Student: The target is a DUF86 domain-containing protein from Myceligenerans sp. TRM 65318: MTDIRQALTEKYGERTVTSLDDFLEHTGMAARLVAVGRDRFFADEFVMLAAEAVAIRLGESINRMDKNFLGDHGHLGLRPILSARHVIAHGYDIIDHEVLWDAYTNDLPPIASAVRRLLDVPEPESATAATLPTS

The starting binder is a nanobody: DVQLVESGGGVVQPGGSLRLSCVASGYDVSDAVHGWYRQAPGKEREKVAHIRFSGRTDYADSAKGRFTISRDESKNTVYLQMNSLRPEDTAAYYCRAASFFGISTYWGQGTLVTVSS

In silico complex, binder last:
């Protein structure tokens, strides 16, 4: 039986494991935010503010992880998220909402799946079979 | 001090090829999503191709099969290889870099591509 959480705690500390859990929780929030559909994501001010807040919290969760964990697990793809918080900005600007939508729909899901596999956590219930409306 | 400098544009006959280059400085190209966009006179700027953090690529329908985006991490450069060019491809082409989630975005100044007889 996997006790992967215990092994990760012993090697990298409890803070890293808690941060991985926080990361997955916020990826779940990101998924729900884009599930409202593109039109509402861009038109609803509160959905967009939540999406921006979730993006910041995703970066913060990675920043709290042990540096050796991040180095040993580069295959998870977490580094670009951490780097986004760090240095590329040279003046505060408004988050580009098209890029945010694209990140939540195309880039973040594979990373979340890789983290779930690491923690031996099941994927969220599948919604891959979208039912077309009857015409 | 992020900077993107495009080059490789020019005049070419239909059916010809061009390779656009976008030299990045101030960051590693693997830490950003890159894209090529284009804007023809009187039209809105549109996506042509993206390359993701993992190296995975996607393309607009108009570019599929003819254009290839790639990056060379040793030269910190992103390319757009454009084959089988058509007059409809005439536009200013822009390189874009975006950090994860779009917290920071950058544009180059553009390079002009003209496809005409």
């Amino acid at each position: 039986m996997t006790d992967i959480r215990q092994a990760l705690t012993e090697k990298y500390g409890e803070r890293t494991v808690t941060s991985l859990d926080d990361f997955l929780e916020h990826t779940g929030m990101a998924a729900r935010l884009v599930a409202v559909g593109r039109d509402r994501f861009f038109a609803d001010e509160f959905v967009m503010l939540a999406a921006e807040a979730v993006a910041i919290r995703l970066g913060e969760s990675i920043n709290r992880m042990d540096k050796n964990f991040l180095g040993d697990h580069g295959h998870l793809g977490l580094r670009p998220i951490l780097s986004a918080r760090h240095v590329i900005a040279h003046g505060y600007d408004i988050i580009d909402h098209e890029v945010l939508w694209d990140a939540y729909t195309n880039d973040l899901p594979p990373i979340a799946s890789a983290v779930r596999r690491l923690l031996d956590v099941p994927e969220p219930e599948s919604a891959t079979a979208a039912t077309l409306p009857t015409s | 001090d992020v900077q993107l400098v495009e080059s490789g544009g020019g005049v070419v006959q239909p059916g010809g090829s061009l390779r656009l280059s976008c030299v990045a400085s101030g960051y590693d190209v693997s830490d950003a999503v890159h894209g090529w966009y284009r804007q023809a006179p009187g039209k809105e700027r549109e996506k042509v191709a993206h390359i993701r953090f993992s190296g995975r690529t996607d393309y607009a329908d108009s570019a599929k099969g003819r254009f290839t985006i790639s990056r060379d991490e040793s030269k910190n450069t992103v390319y757009l290889q454009m084959n089988s060019l058509r007059p409809e491809d005439t536009a200013a082409y822009y390189c874009r870099a975006a950090s994860f989630f779009g917290i920071s975005t950058y544009w180059g100044q553009g390079t002009l591509v003209t496809v005409s007889s």

Where do they meet?

Tutor: On a mostly helical site. The binder's CDR3 sets F100 and F101 against a hydrophobic patch around target I81 and A103, while binder R52 pairs with target D102 and D107. Numbering runs sequentially along each chain, with no antibody scheme. All structures here are predicted, and the binding outcomes are computed from them rather than measured.

Student: Binder F53, in CDR2, rests against target P80 and D107. What does F53W do?

Tutor: It is predicted to bind far better and becomes the running best. W53 keeps only P80, but the pose shifts: binder V2 and V33 reach target V87 and V99, and binder Y37 hydrogen-bonds to target D96. The gain may come from this reseating.

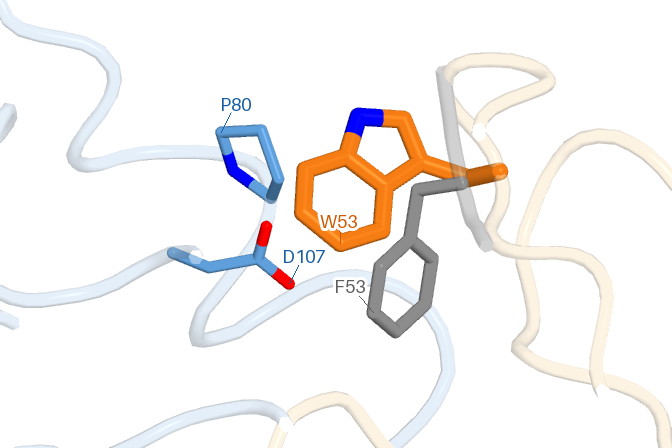
F53W near target P80 and D107, with the old binder laid onto the new pose, the old side chain gray, the new one orange and target residues blue. The close-ups each come from a single predicted structure, whose polar contacts are dashed; some don't hold up in repeat predictions, and the text doesn't count them.

Student: Binder V29, in CDR1, has no steady target contact. What about V29I?

Tutor: It performs about the same in silico and is not kept. I29 also finds no lasting partner, which may be why the extra carbon matters little, although binder T105 loses contact with target D96.

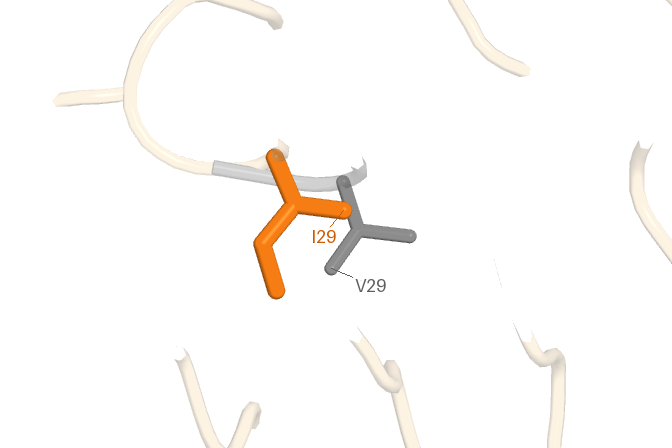
V29I, with no target residue close enough to draw.

Student: In CDR3, binder S104 lies against target I88. How does S104P fare?

Tutor: This mutant is predicted to bind far worse. Proline still touches I88, but binder A98 and I103 lose target V99 and A55, respectively. Proline restricts the backbone and removes its NH, so it may distort the loop.

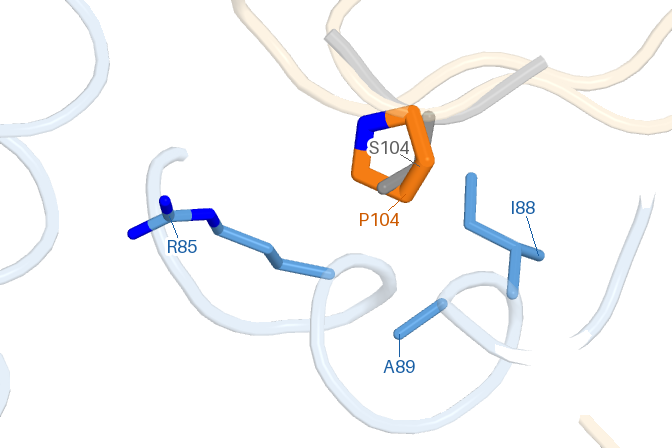
S104P beside target R85, I88 and A89.

Student: Its neighbour I103 contacts target A55 and I95. What happens with I103K?

Tutor: It underperforms heavily in silico, and no reliable pose emerges. A plausible cause is the cost of putting a charge among nonpolar partners.

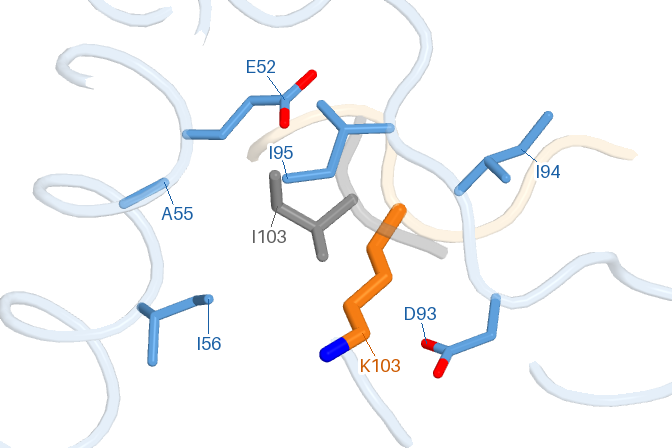
I103K with target residues including E52, A55 and I95.

Student: Back at binder S104, against target I88, what does S104N give?

Tutor: Far worse predicted binding. The I88 contact survives and binder D31 regains a salt bridge to target R79, but the contacts that arrived with F53W disappear. Since proline also fares poorly, serine's small size and hydroxyl may suit this loop's shape.

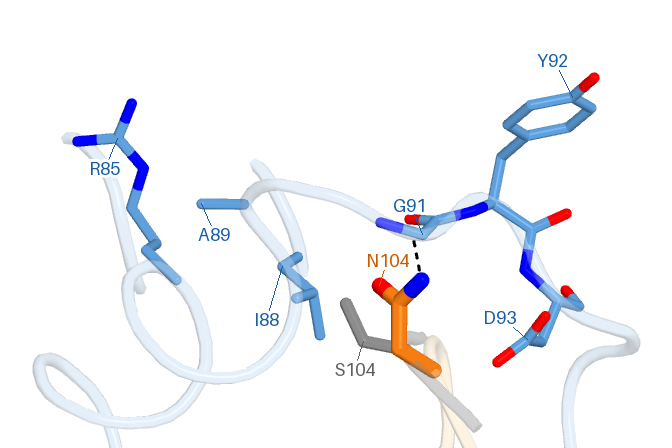
S104N with target residues including R85, I88 and Y92.

Student: Binder R96, in CDR3, forms a salt bridge with target D96 and a hydrogen bond to the backbone of target I94. And R96T?

Tutor: It outperforms in silico, so the running best now carries F53W and R96T. Threonine only grazes D96, while binder Y37 settles against that aspartate and binder A98 loses its packing with target V99. Perhaps the shorter side chain makes room for Y37. Salt bridges also cost desolvation, so losing one need not hurt.

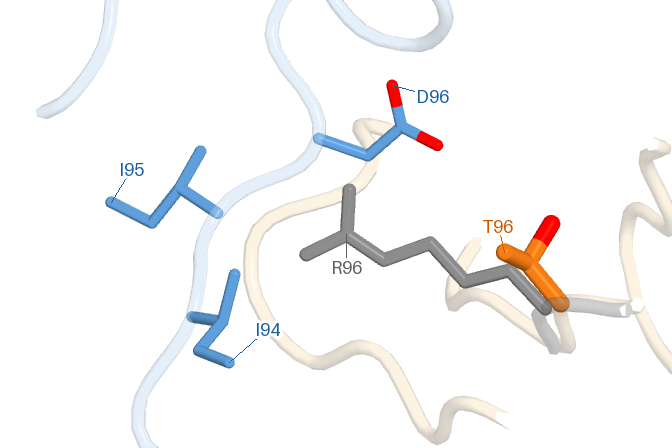
R96T beside target I94, I95 and D96.

Student: Binder R56, in CDR2, forms salt bridges with target D102 and D107 and touches N106. What does R56L do?

Tutor: It is predicted to bind worse. Leucine makes no steady contact, and binder R52 loses its bridge to D102, although binder K47 gains one. This acidic patch seems to favor a long, positive side chain.

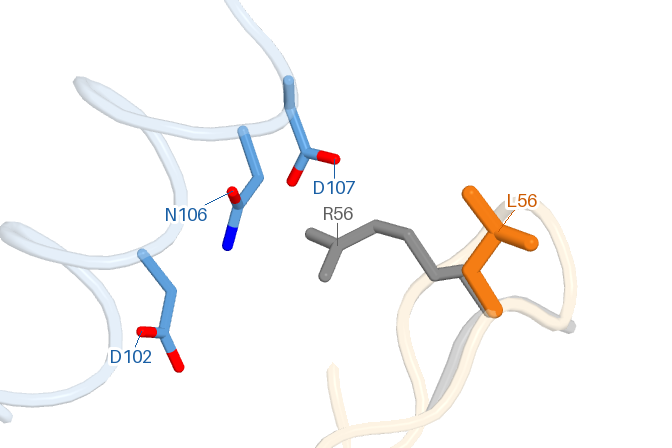
R56L near target D102, N106 and D107.

Student: And R56A, replacing the same bridging arginine?

Tutor: That also underperforms in silico. Alanine has no stable partner, though binder A98 regains target V99. With both a larger and a smaller nonpolar residue falling short, the missing salt bridges are the likely cause.

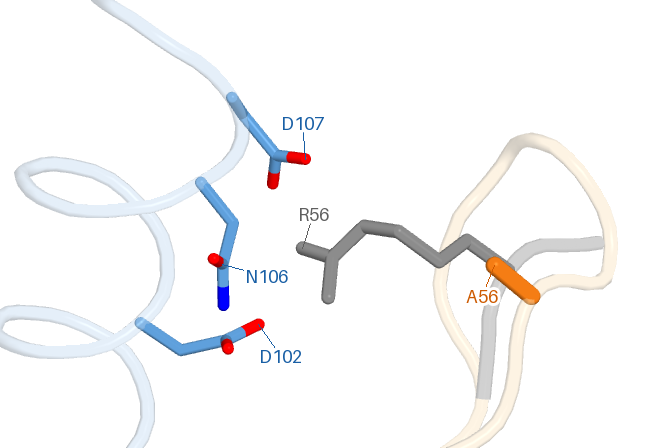
R56A near target D102, N106 and D107.

Student: Binder A98, in CDR3, only brushes target A84, I88 and V99. What comes of A98F?

Tutor: The mutant is predicted to bind far worse. The ring meets target D96 and V99, but binder Y37 loses its packing against D96, and binder K47 loses target E98, salt bridge included. The added bulk probably displaces neighbouring contacts.

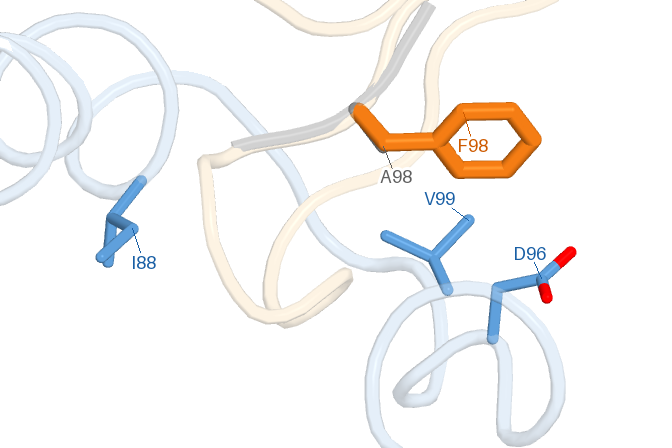
A98F beside target I88, D96 and V99.

Student: Binder F101 sits among target A55, L58, I81, L100, A103, Y104 and L108. How about F101Y?

Tutor: It underperforms by a wide margin in silico. Tyrosine keeps the backbone hydrogen bond to L100 and most of the packing, but loses L108, while binder F100 loses target P80. This hydrophobic pocket probably accommodates a hydroxyl poorly.

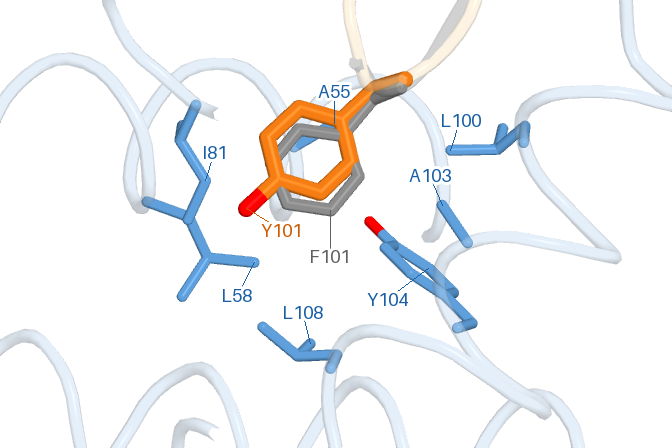
F101Y among target residues including L58, I81, Y104 and L108.

Student: Binder G102, in CDR3, shares a backbone hydrogen bond with target D96. What does G102S change?

Tutor: Predicted binding is far worse, and the binder cannot be placed with confidence. The loop may need backbone angles that glycine adopts easily, or there may be no room for a side chain.

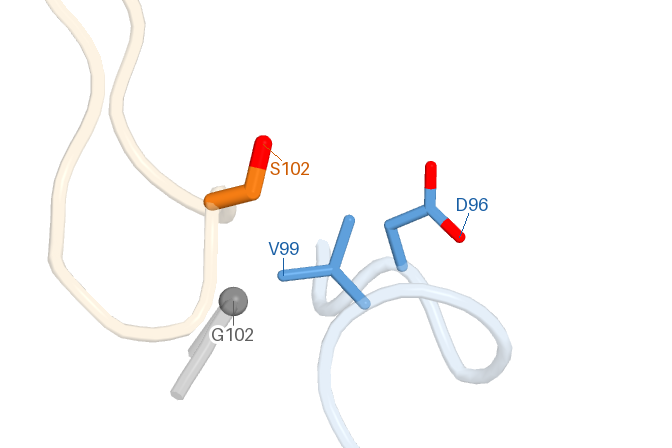
G102S near target D96 and V99.

Student: In the running best, binder W53 touches target P80 and D107. What about W53H?

Tutor: It is predicted to bind better, and joins R96T in the new running best. Histidine keeps only P80, and binder F100 loses target I111, so the contacts do not explain the gain. Both histidine and tryptophan have a ring NH that phenylalanine lacks, so some polarity may suit this spot.

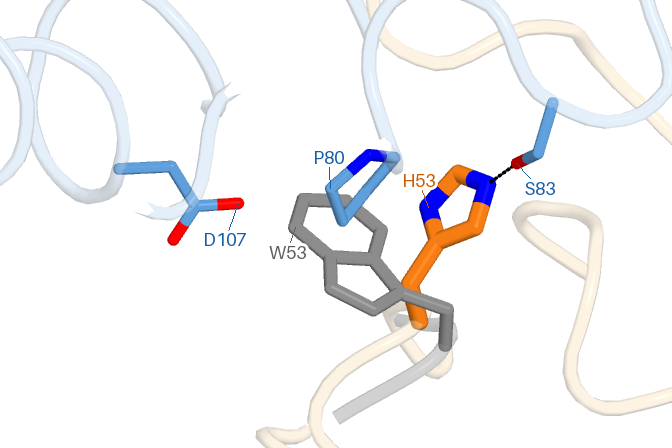
W53H near target P80, S83 and D107.

Student: Binder F100 lies against target P80, I81, A103 and D107. How does F100R fare?

Tutor: It underperforms sharply in silico. Arginine hydrogen-bonds to the backbone of target G77 and R79 and touches L78 and I81. The pose shifts, taking binder V2 and Y27 off target V87 and binder H53 off P80. The new bonds apparently cannot replace the aromatic anchor.

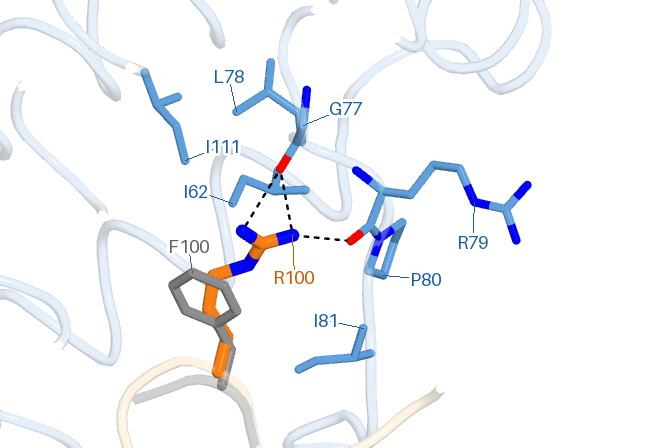
F100R with target residues including G77, L78, R79 and I81.

Student: Binder S99, in CDR3, makes only glancing contact with target R85, I88 and V99. And S99F?

Tutor: It is predicted to bind far worse. Phenylalanine reaches target A84 and V87, but contacts rearrange elsewhere, with binder R52 and R56 losing target A103 and N106. A large ring here may push the binder into a poorer fit.

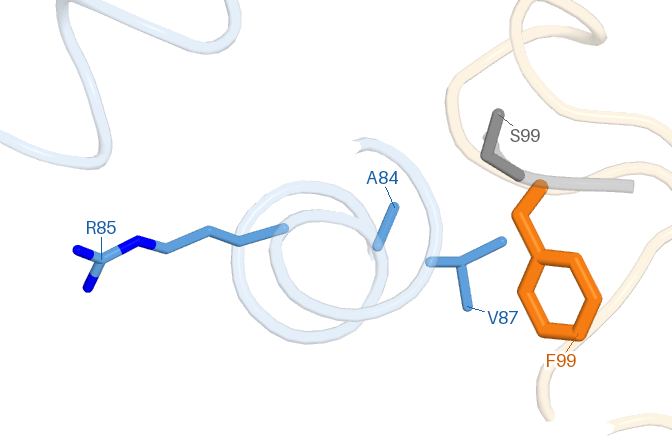
S99F beside target A84, R85 and V87.

Student: Binder A32, in CDR1, skims target A84 and I88. What does A32N do?

Tutor: Predicted binding is essentially unchanged, and the running best stays. Asparagine just grazes target R85. Binder H50 gains a hydrogen bond to target D102 while binder K47 loses its bridge to target E98, among other exchanges that may cancel out.

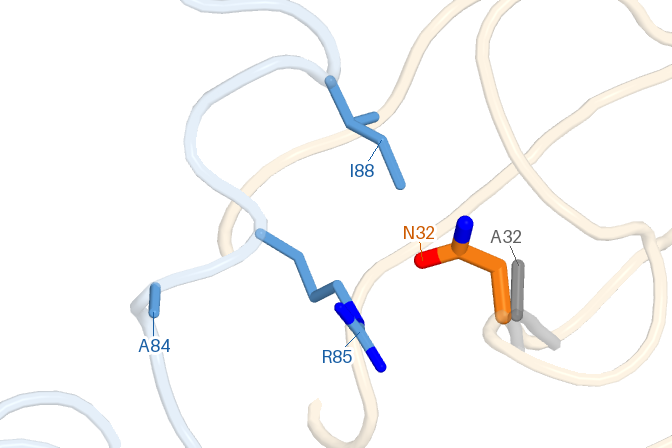
A32N near target A84, R85 and I88.

Student: Binder V33, also in CDR1, contacts target V99. What about V33L?

Tutor: This substitution underperforms greatly in silico. Leucine still meets V99, and binder T105 gains packing with target I94, so the contacts offer no clear explanation. Valine's shorter, branched shape may simply fit better.

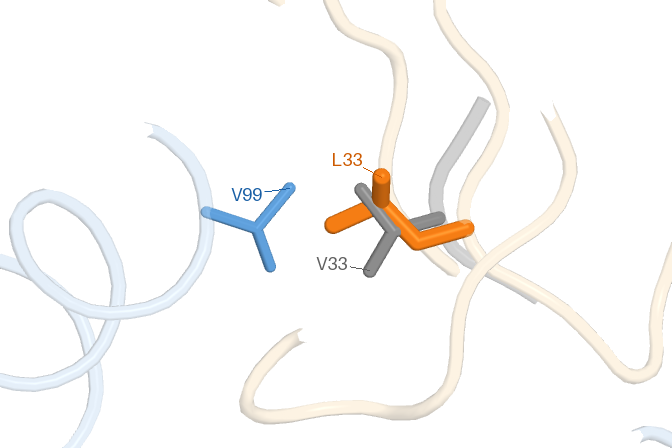
V33L beside target V99.

Student: Which design is best overall?

Tutor: The one carrying F53H, reached through tryptophan, and R96T. It has a confidently modelled interface and is predicted to bind far better than the start.

Its sequence is: DVQLVESGGGVVQPGGSLRLSCVASGYDVSDAVHGWYRQAPGKEREKVAHIRHSGRTDYADSAKGRFTISRDESKNTVYLQMNSLRPEDTAAYYCTAASFFGISTYWGQGTLVTVSS

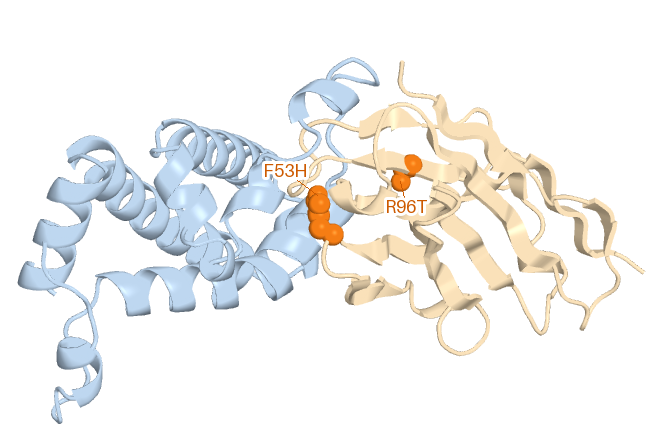
The final complex, with the target pale blue, the binder pale orange and the substituted side chains H53 and T96 as orange spheres.

Student: What does this target want from a binder?

Tutor: The predictions favor a hydrophobic CDR3 core: binder F100 against target P80 and I81, F101 in the pocket around target L58 and Y104, and I103 against target A55. They favor small residues around that core, namely binder A98, S99, G102 and S104, with the glycine's backbone bonded to target D96.

Beside the core, they favor binder arginines at 52 and 56 facing target D102 and D107, valine at 33 against target V99, histidine at 53 against target P80, and threonine over arginine at 96. They disfavor adding a positive charge at binder position 100 or 103 or a hydroxyl at 101, removing the charge at 56, and enlarging V33 or the small CDR3 residues, even when doing so creates new contacts.